# Minibinder substitutions against a Rhizoctonia solani HIG1 domain-containing protein

Target sequence: MKIVTKEEQEEAARVTMWGGFRGGVLGLTIAAPSLYIAGVFYPKVRRIPVVQKTWLLLIATLGFGMTNAELTYNNYLGMQRYKRMMAELEQQ

Starting binder: PSEKEIRQFKKEIAIVAPAVIRLLRKLKALDAQNDAAIAAVEASGGSPKAEEAAEELQEKNHLEARREMRKAFLKIAQVGIHSTINAQ

Co-folded model of the target and the binder:
């Protein structure tokens, strides 16, 4: 990311945090049904205690959240670079 | 969940908590460095040299923050997977 004003830095953080939240929701939405379906086909999965299922869901949520946060941040930086290039061309 | 399961969960949380705290402190320190770099650019009147230095520092700090977040995530995953295996 290139140097931005303080306001742009705070906007990037907000966008990235929302990207992380969306990734976490996506991860939970995939992992919870997957555990249910796995329990239908494998009784060993159904017998996993609730606390351990909570750990597995937390891992999926954090993993997807961190990954999507990084993707969102990179997309934000790419869009800011594009806007700067277009602004510079317009001044020519 | 039983009282025994809850006590074990609390022990597992206590193992990961220091890693999360260290991560949060590191992220705050990196953010402070980035803020200082922006302030230095403003003090220079926006000189190209100061801007280039700040951009390099921000990228370095972003990569370090990503690395530190991965370390904390791996610790959380290690504890969670170990807890799941040991519940058998």
């Amino acid at each position: 990311m290139k140097i931005v004003t303080k306001e742009e830095q705070e906007e990037a953080a907000r966008v990235t945090m929302w990207g992380g939240f969306r990734g976490g929701v996506l991860g939970l939405t995939i992992a919870a049904p997957s555990l249910y379906i796995a329990g239908v086909f494998y009784p060993k999965v159904r017998r996993i205690p609730v606390v351990q299922k909570t750990w597995l869901l937390l891992i999926a949520t954090l993993g997807f959240g961190m990954t999507n946060a990084e993707l969102t941040y990179n997309n934000y930086l790419g869009m800011q670079r594009y806007k700067r290039m277009m602004a510079e061309l317009e001044q020519q | 969940p039983s009282e025994k399961e809850i006590r074990q969960f609390k022990k597992e949380i206590a193992i990961v908590a220091p890693a999360v705290i260290r991560l949060l402190r590191k992220l705050k320190a990196l953010d402070a460095q980035n803020d200082a770099a922006i302030a230095a650019v403003e003090a220079s009147g926006g000189s190209p040299k100061a801007e280039e230095a700040a951009e390099e520092l921000q990228e370095k700090n972003h990569l370090e923050a990503r690395r530190e977040m991965r370390k904390a995530f791996l610790k959380i995953a290690q504890v969670g997977i170990h807890s799941t295996i040991n519940a058998q």

All structures and outcomes here are computer predictions, not laboratory measurements.

## Mutant 1

What follows from changing binder glycine 80 to proline?

Computed binding falls sharply from the starting design, our reference. Gly80 lies in helix 2, grazing target Trp55 and Ile59. The mutant has no reliable placement, plausibly because proline disrupts the helix.

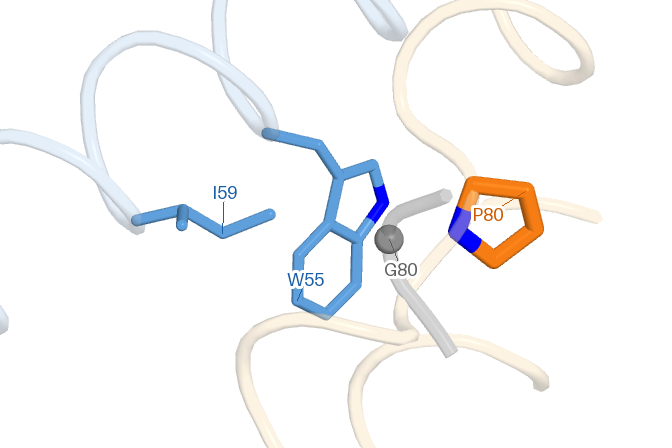
Glycine 80 (gray) to proline (orange), overlaid on the reference pose, with target Trp55 and Ile59 (blue). The close-ups each come from a single predicted structure, whose polar contacts are dashed; the text follows the consensus of the predictions, so the two can differ.

## Mutant 2

How does serine 83 to alanine fare?

It comes out far behind in the prediction. Binder Ser83, in helix 2, hydrogen-bonds to target Gln52. Alanine lacks the hydroxyl, which may explain why docking becomes uncertain.

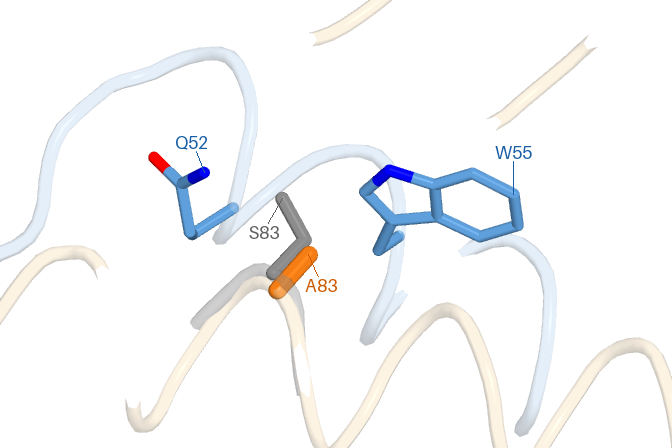
Serine 83 to alanine, with target Gln52 and Trp55.

## Mutant 3

What about isoleucine 76 to leucine?

Computed binding drops steeply. Binder Ile76 rests against target Trp55 and Leu62. Leucine is equally hydrophobic but branches differently, and the model cannot settle on a complex, suggesting that shape matters here.

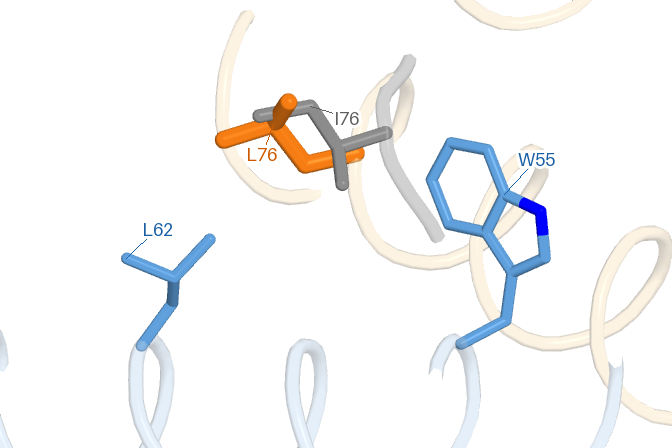
Isoleucine 76 to leucine, overlaid on the reference pose, with target Trp55 and Leu62.

## Mutant 4

What does alanine 29 to glutamate do?

Computed binding goes up, and this mutant becomes the reference. Neither side chain, in binder helix 1, touches the target consistently, so contacts do not explain the gain.

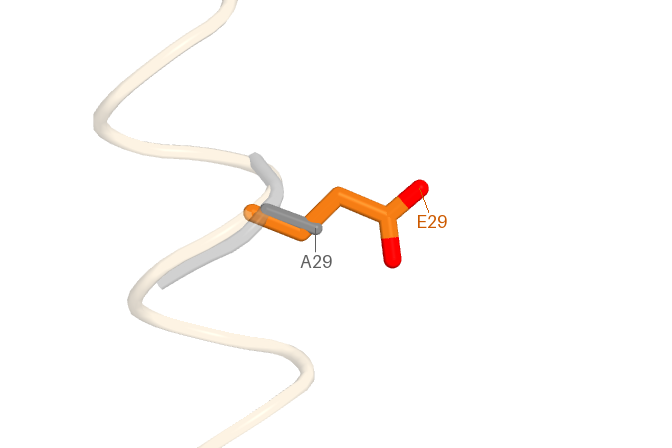
Alanine 29 to glutamate, with no target residue nearby.

## Mutant 5

How do glutamate 12 to aspartate, aspartate 31 to glutamate and glutamine 58 to tryptophan fare together?

They come out behind in the prediction. The binder's shorter Asp12 loses a hydrogen bond and most packing with target Trp55, while Glu31 loses a bond to target Gln9. Binder Trp58 trades a bond to the target's Ile3 backbone for one to Tyr73, and leans on Ile3 and Gln9.

Elsewhere, binder Val16 leaves target Trp55, and binder Arg70 replaces Arg66 in a salt bridge to target Glu70. The losses apparently outweigh the gains, though no single substitution can be blamed.

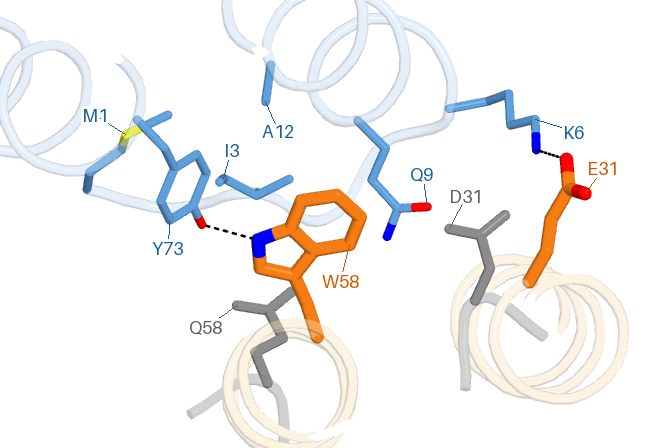
Glutamine 58 to tryptophan and aspartate 31 to glutamate, with target Ile3, Lys6, Gln9 and Tyr73.

## Mutant 6

What happens with glutamine 88 to tyrosine?

Computed binding goes down sharply. The binder's terminal Gln88 only brushes target Lys44 and Ile48, whereas tyrosine lies against Ile48 and Pro49 and hydrogen-bonds to the Arg47 backbone. However, binder Val16 loses target Trp55, so the new grip may disturb more valuable packing.

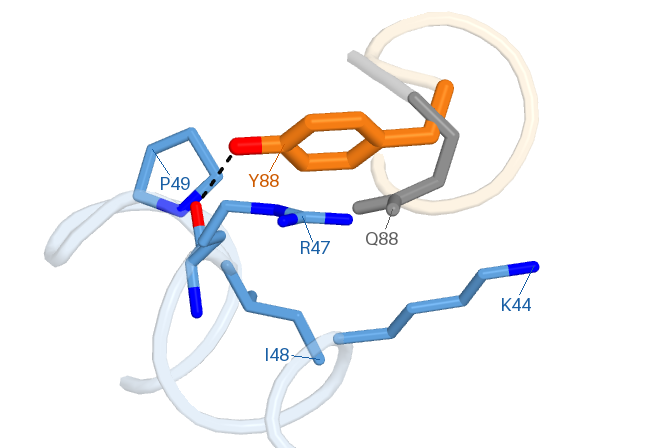
Glutamine 88 to tyrosine, with target Lys44, Arg47, Ile48 and Pro49.

## Mutant 7

Where does glutamate 51 to valine land?

It comes out ahead in the prediction and becomes the reference. Binder Glu51 skims target Val4, and valine makes no lasting contact. Farther along helix 2, binder Thr84 now meets target Ile48, so the benefit may be indirect.

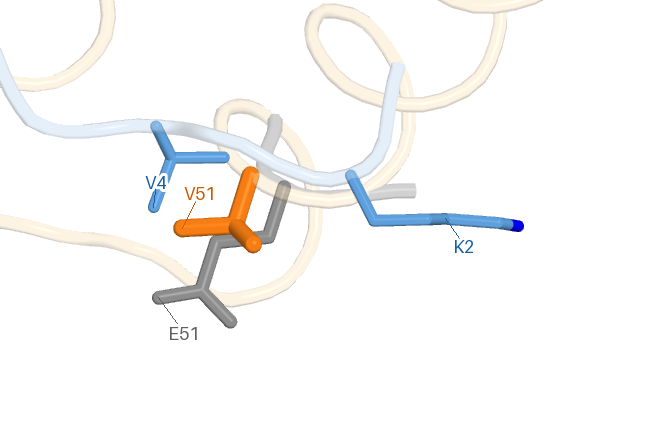
Glutamate 51 to valine, with target Lys2 and Val4.

## Mutant 8

What comes of asparagine 34 to threonine, arginine 70 to lysine and isoleucine 81 to tyrosine?

Computed binding plunges, with no dependable complex. The original binder residues only graze the target: Asn34 at Met1 and Gln9, Arg70 at Met66, and Ile81 at Ile59. Such light contacts leave the result unexplained.

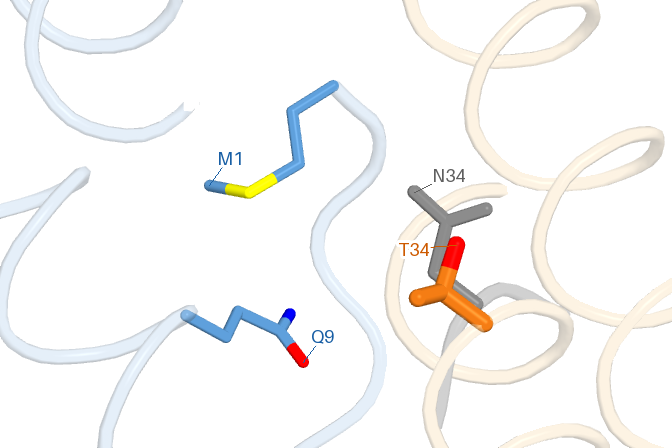
Asparagine 34 to threonine, with target Met1 and Gln9.

## Mutant 9

What about asparagine 34 to valine, glutamate 55 to arginine and arginine 70 to aspartate?

The trio finishes far behind in the prediction, its placement uncertain. Binder Glu55 lies against target Lys2, which could repel arginine, and binder Asp70 might repel target Glu70. Neither effect is separable from the change at position 34.

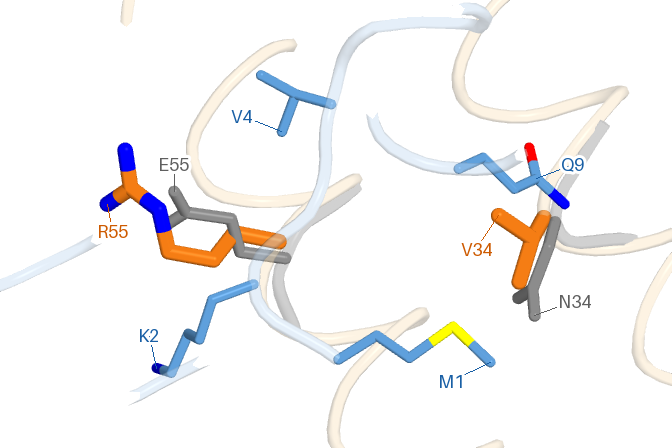
Glutamate 55 to arginine and asparagine 34 to valine, overlaid on the reference pose, with target Met1, Lys2, Val4 and Gln9.

## Mutant 10

How do isoleucine 38 to proline, glutamate 42 to aspartate and methionine 69 to phenylalanine perform?

Computed binding goes down heavily. Binder Ile38 covers target Val4, Thr5 and Gln9; proline keeps only Thr5 and may distort helix 1. The other substitutions change little locally. Despite new polar contacts elsewhere, binder His62 loses its bond to target Glu70, and binder Thr84 leaves target Ile48. Proline is a plausible but unproven cause.

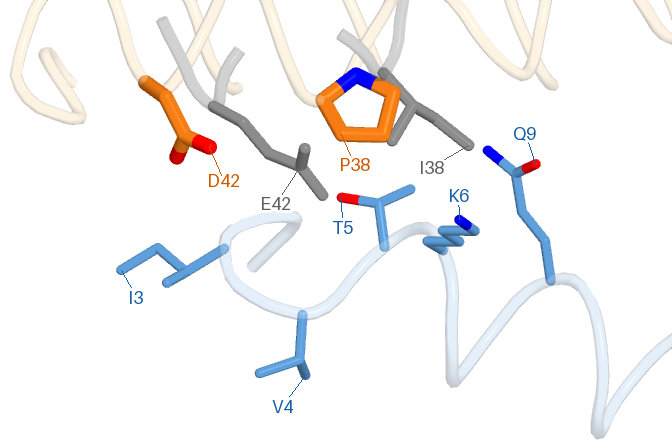
Isoleucine 38 to proline and glutamate 42 to aspartate, with target Val4, Thr5 and Gln9.

## Mutant 11

What does arginine 66 to aspartate do?

It falls far behind in the prediction, without a convincing docked structure. Binder Arg66 forms a salt bridge with target Glu70, and aspartate probably turns that attraction into repulsion.

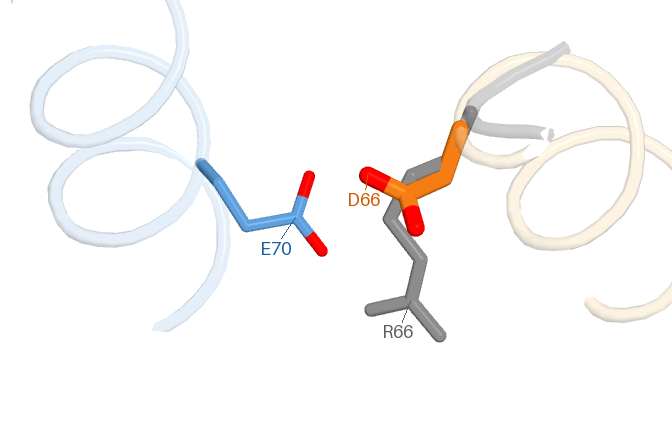
Arginine 66 to aspartate, with target Glu70.

## Mutant 12

What follows from alanine 39 to glutamate, phenylalanine 73 to tyrosine and serine 83 to glycine?

Computed binding drops sharply, and docking is unresolved. Binder Ala39 has no regular partner, while Phe73 sits against target Ile59, Leu62, Gly63 and Met66. Glycine removes the hydroxyl that bonds to target Gln52, which, judging from mutant 2, could suffice.

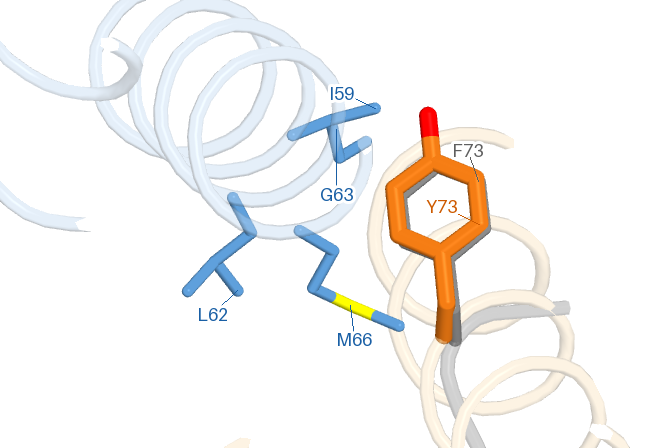
Phenylalanine 73 to tyrosine, with target Ile59, Leu62, Gly63 and Met66.

## Mutant 13

How does serine 83 to phenylalanine fare?

The prediction puts it far behind, with no trustworthy placement. The ring cannot replace serine's hydrogen bond to target Gln52 and may crowd the site.

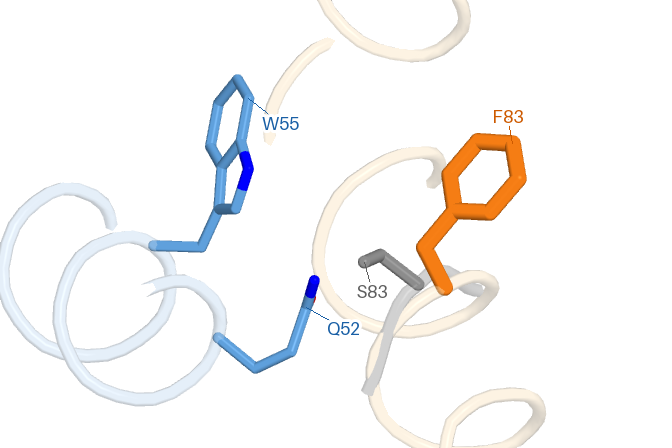
Serine 83 to phenylalanine, with target Gln52 and Trp55.

## Mutant 14

What happens with glutamine 58 to glutamate?

Computed binding falls steeply, leaving the complex uncertain. Binder Gln58 rests on target Met1 in this reference and earlier bonded to the Ile3 backbone. Glutamate is similar in size, so added charge or the lost hydrogen-bond donor may be responsible.

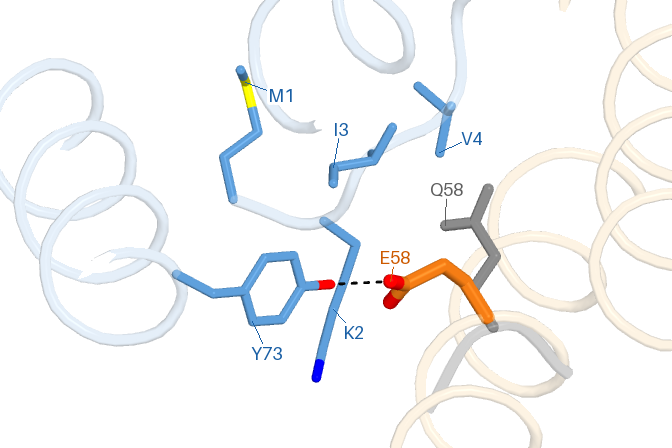
Glutamine 58 to glutamate, with target Met1 and Ile3.

## Mutant 15

What about isoleucine 38 to methionine, valine 79 to methionine and isoleucine 81 to tryptophan?

Together they come out far behind in the prediction, with no settled binding mode. Binder Ile38 packs against the target's N-terminal stretch, Val79 against target Trp55, and Ile81 brushes target Ile59. Longer side chains may fit poorly, but individual effects are unknown.

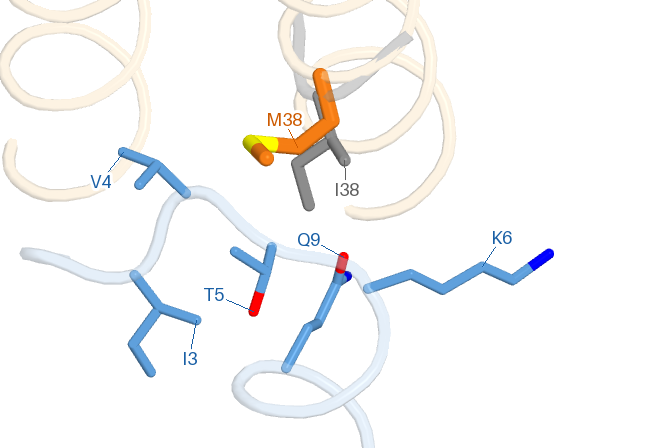
Isoleucine 38 to methionine, overlaid on the reference pose, with target Val4, Thr5 and Gln9.

## Mutant 16

Where does serine 83 to isoleucine land?

Computed binding goes far down, and placement is unreliable. Like alanine, glycine and phenylalanine, isoleucine offers target Gln52 no side-chain hydrogen bond, suggesting that the hydroxyl matters more than size.

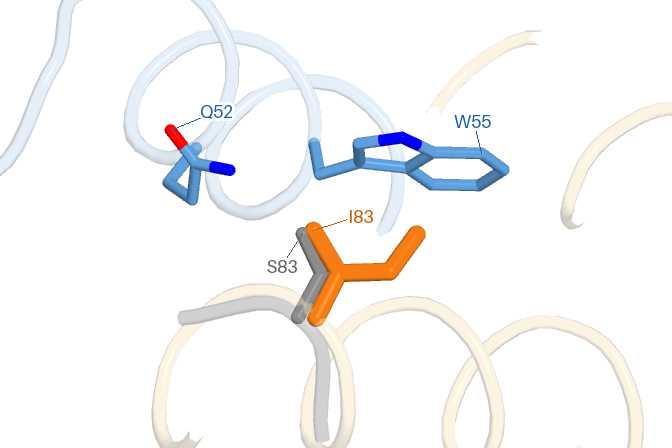
Serine 83 to isoleucine, with target Gln52 and Trp55.

## Mutant 17

What does phenylalanine 73 to valine do?

It trails badly in the prediction and finds no clear position on the target. Valine is probably too small to cover the hydrophobic patch of target Ile59, Leu62, Gly63 and Met66.

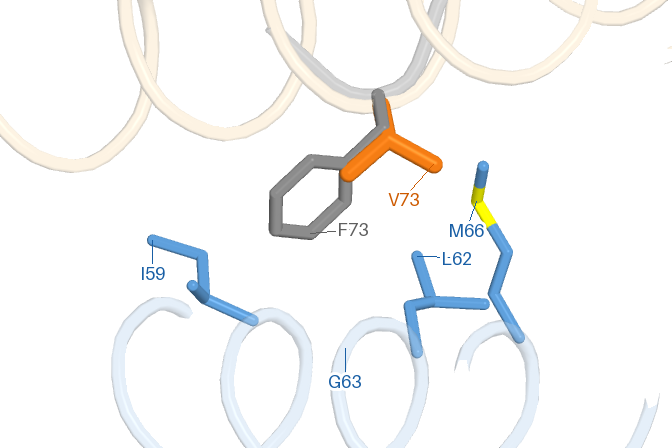
Phenylalanine 73 to valine, with target Ile59, Leu62, Gly63 and Met66.

## Mutant 18

How do alanine 65 to glycine, arginine 70 to leucine and phenylalanine 73 to tyrosine fare?

Computed binding goes up, making this the reference. Binder Tyr73 keeps the ring's packing and adds a hydrogen bond to the target's Ile59 backbone. Binder Gly65 makes no stable contact, Leu70 still grazes target Met66, and Glu59 now reaches target Lys2. Tyrosine may contribute, but it is never tested alone and also appears in mutant 12, where Ser83 is missing.

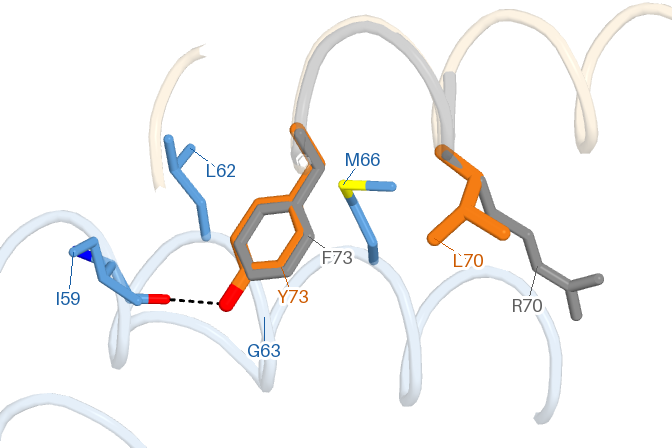
Phenylalanine 73 to tyrosine and arginine 70 to leucine, with target Ile59, Leu62, Gly63 and Met66.

## Mutant 19

What comes of glutamate 12 to glutamine?

It comes out behind in the prediction, so the reference stands. Binder Gln12 retains the hydrogen bond and packing with target Trp55, although binder Thr84 loses target Ile48. The neutral amide may be a weaker acceptor; the local contacts alone give no explanation.

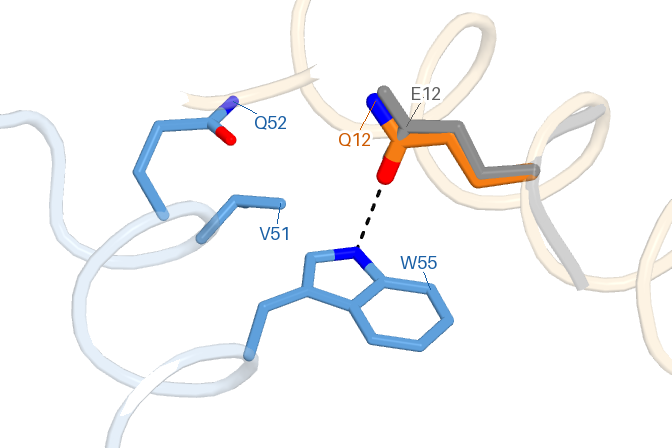
Glutamate 12 to glutamine, with target Val51, Gln52 and Trp55.

## What the target wants

The best design is mutant 18, carrying Glu29, Val51, Gly65, Leu70 and Tyr73. It is confidently modelled and far ahead of the start in the prediction.

Final binder: PSEKEIRQFKKEIAIVAPAVIRLLRKLKELDAQNDAAIAAVEASGGSPKAVEAAEELQEKNHLEGRREMLKAYLKIAQVGIHSTINAQ

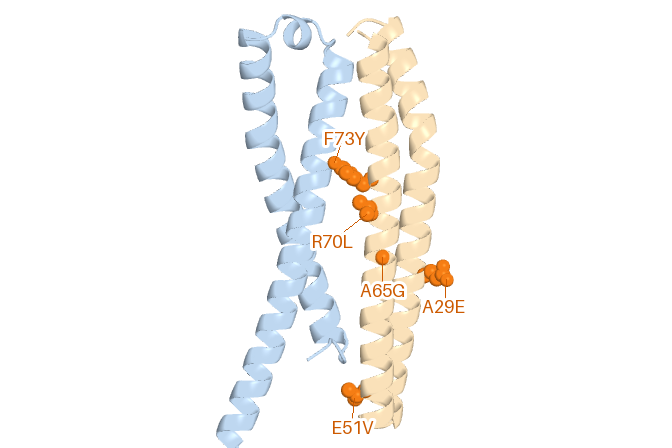
The final complex, with target pale blue, binder pale orange and substituted side chains as orange spheres.

The predictions favor a close hydrophobic fit around target Trp55, supplied by binder Phe9, Ile13, Val16, Ile76 and Val79, with Glu12 providing a hydrogen bond. Binder position 73 suits an aromatic ring over the target's Ile59 to Met66 patch.

They also favor specific polar partners: the binder's Ser83 hydroxyl for target Gln52, positive Arg66 for target Glu70, and neutral Gln58 near target Ile3. In the final model, binder Ile38, Glu55 and Glu59 also hold the target's N-terminal stretch.

The predictions disfavor proline within the helices, negative charge at binder positions 58 or 66, a small side chain at 73, tyrosine at 88 and loss of the hydroxyl at 83. Even conservative substitutions at 12 and 76 lower computed binding.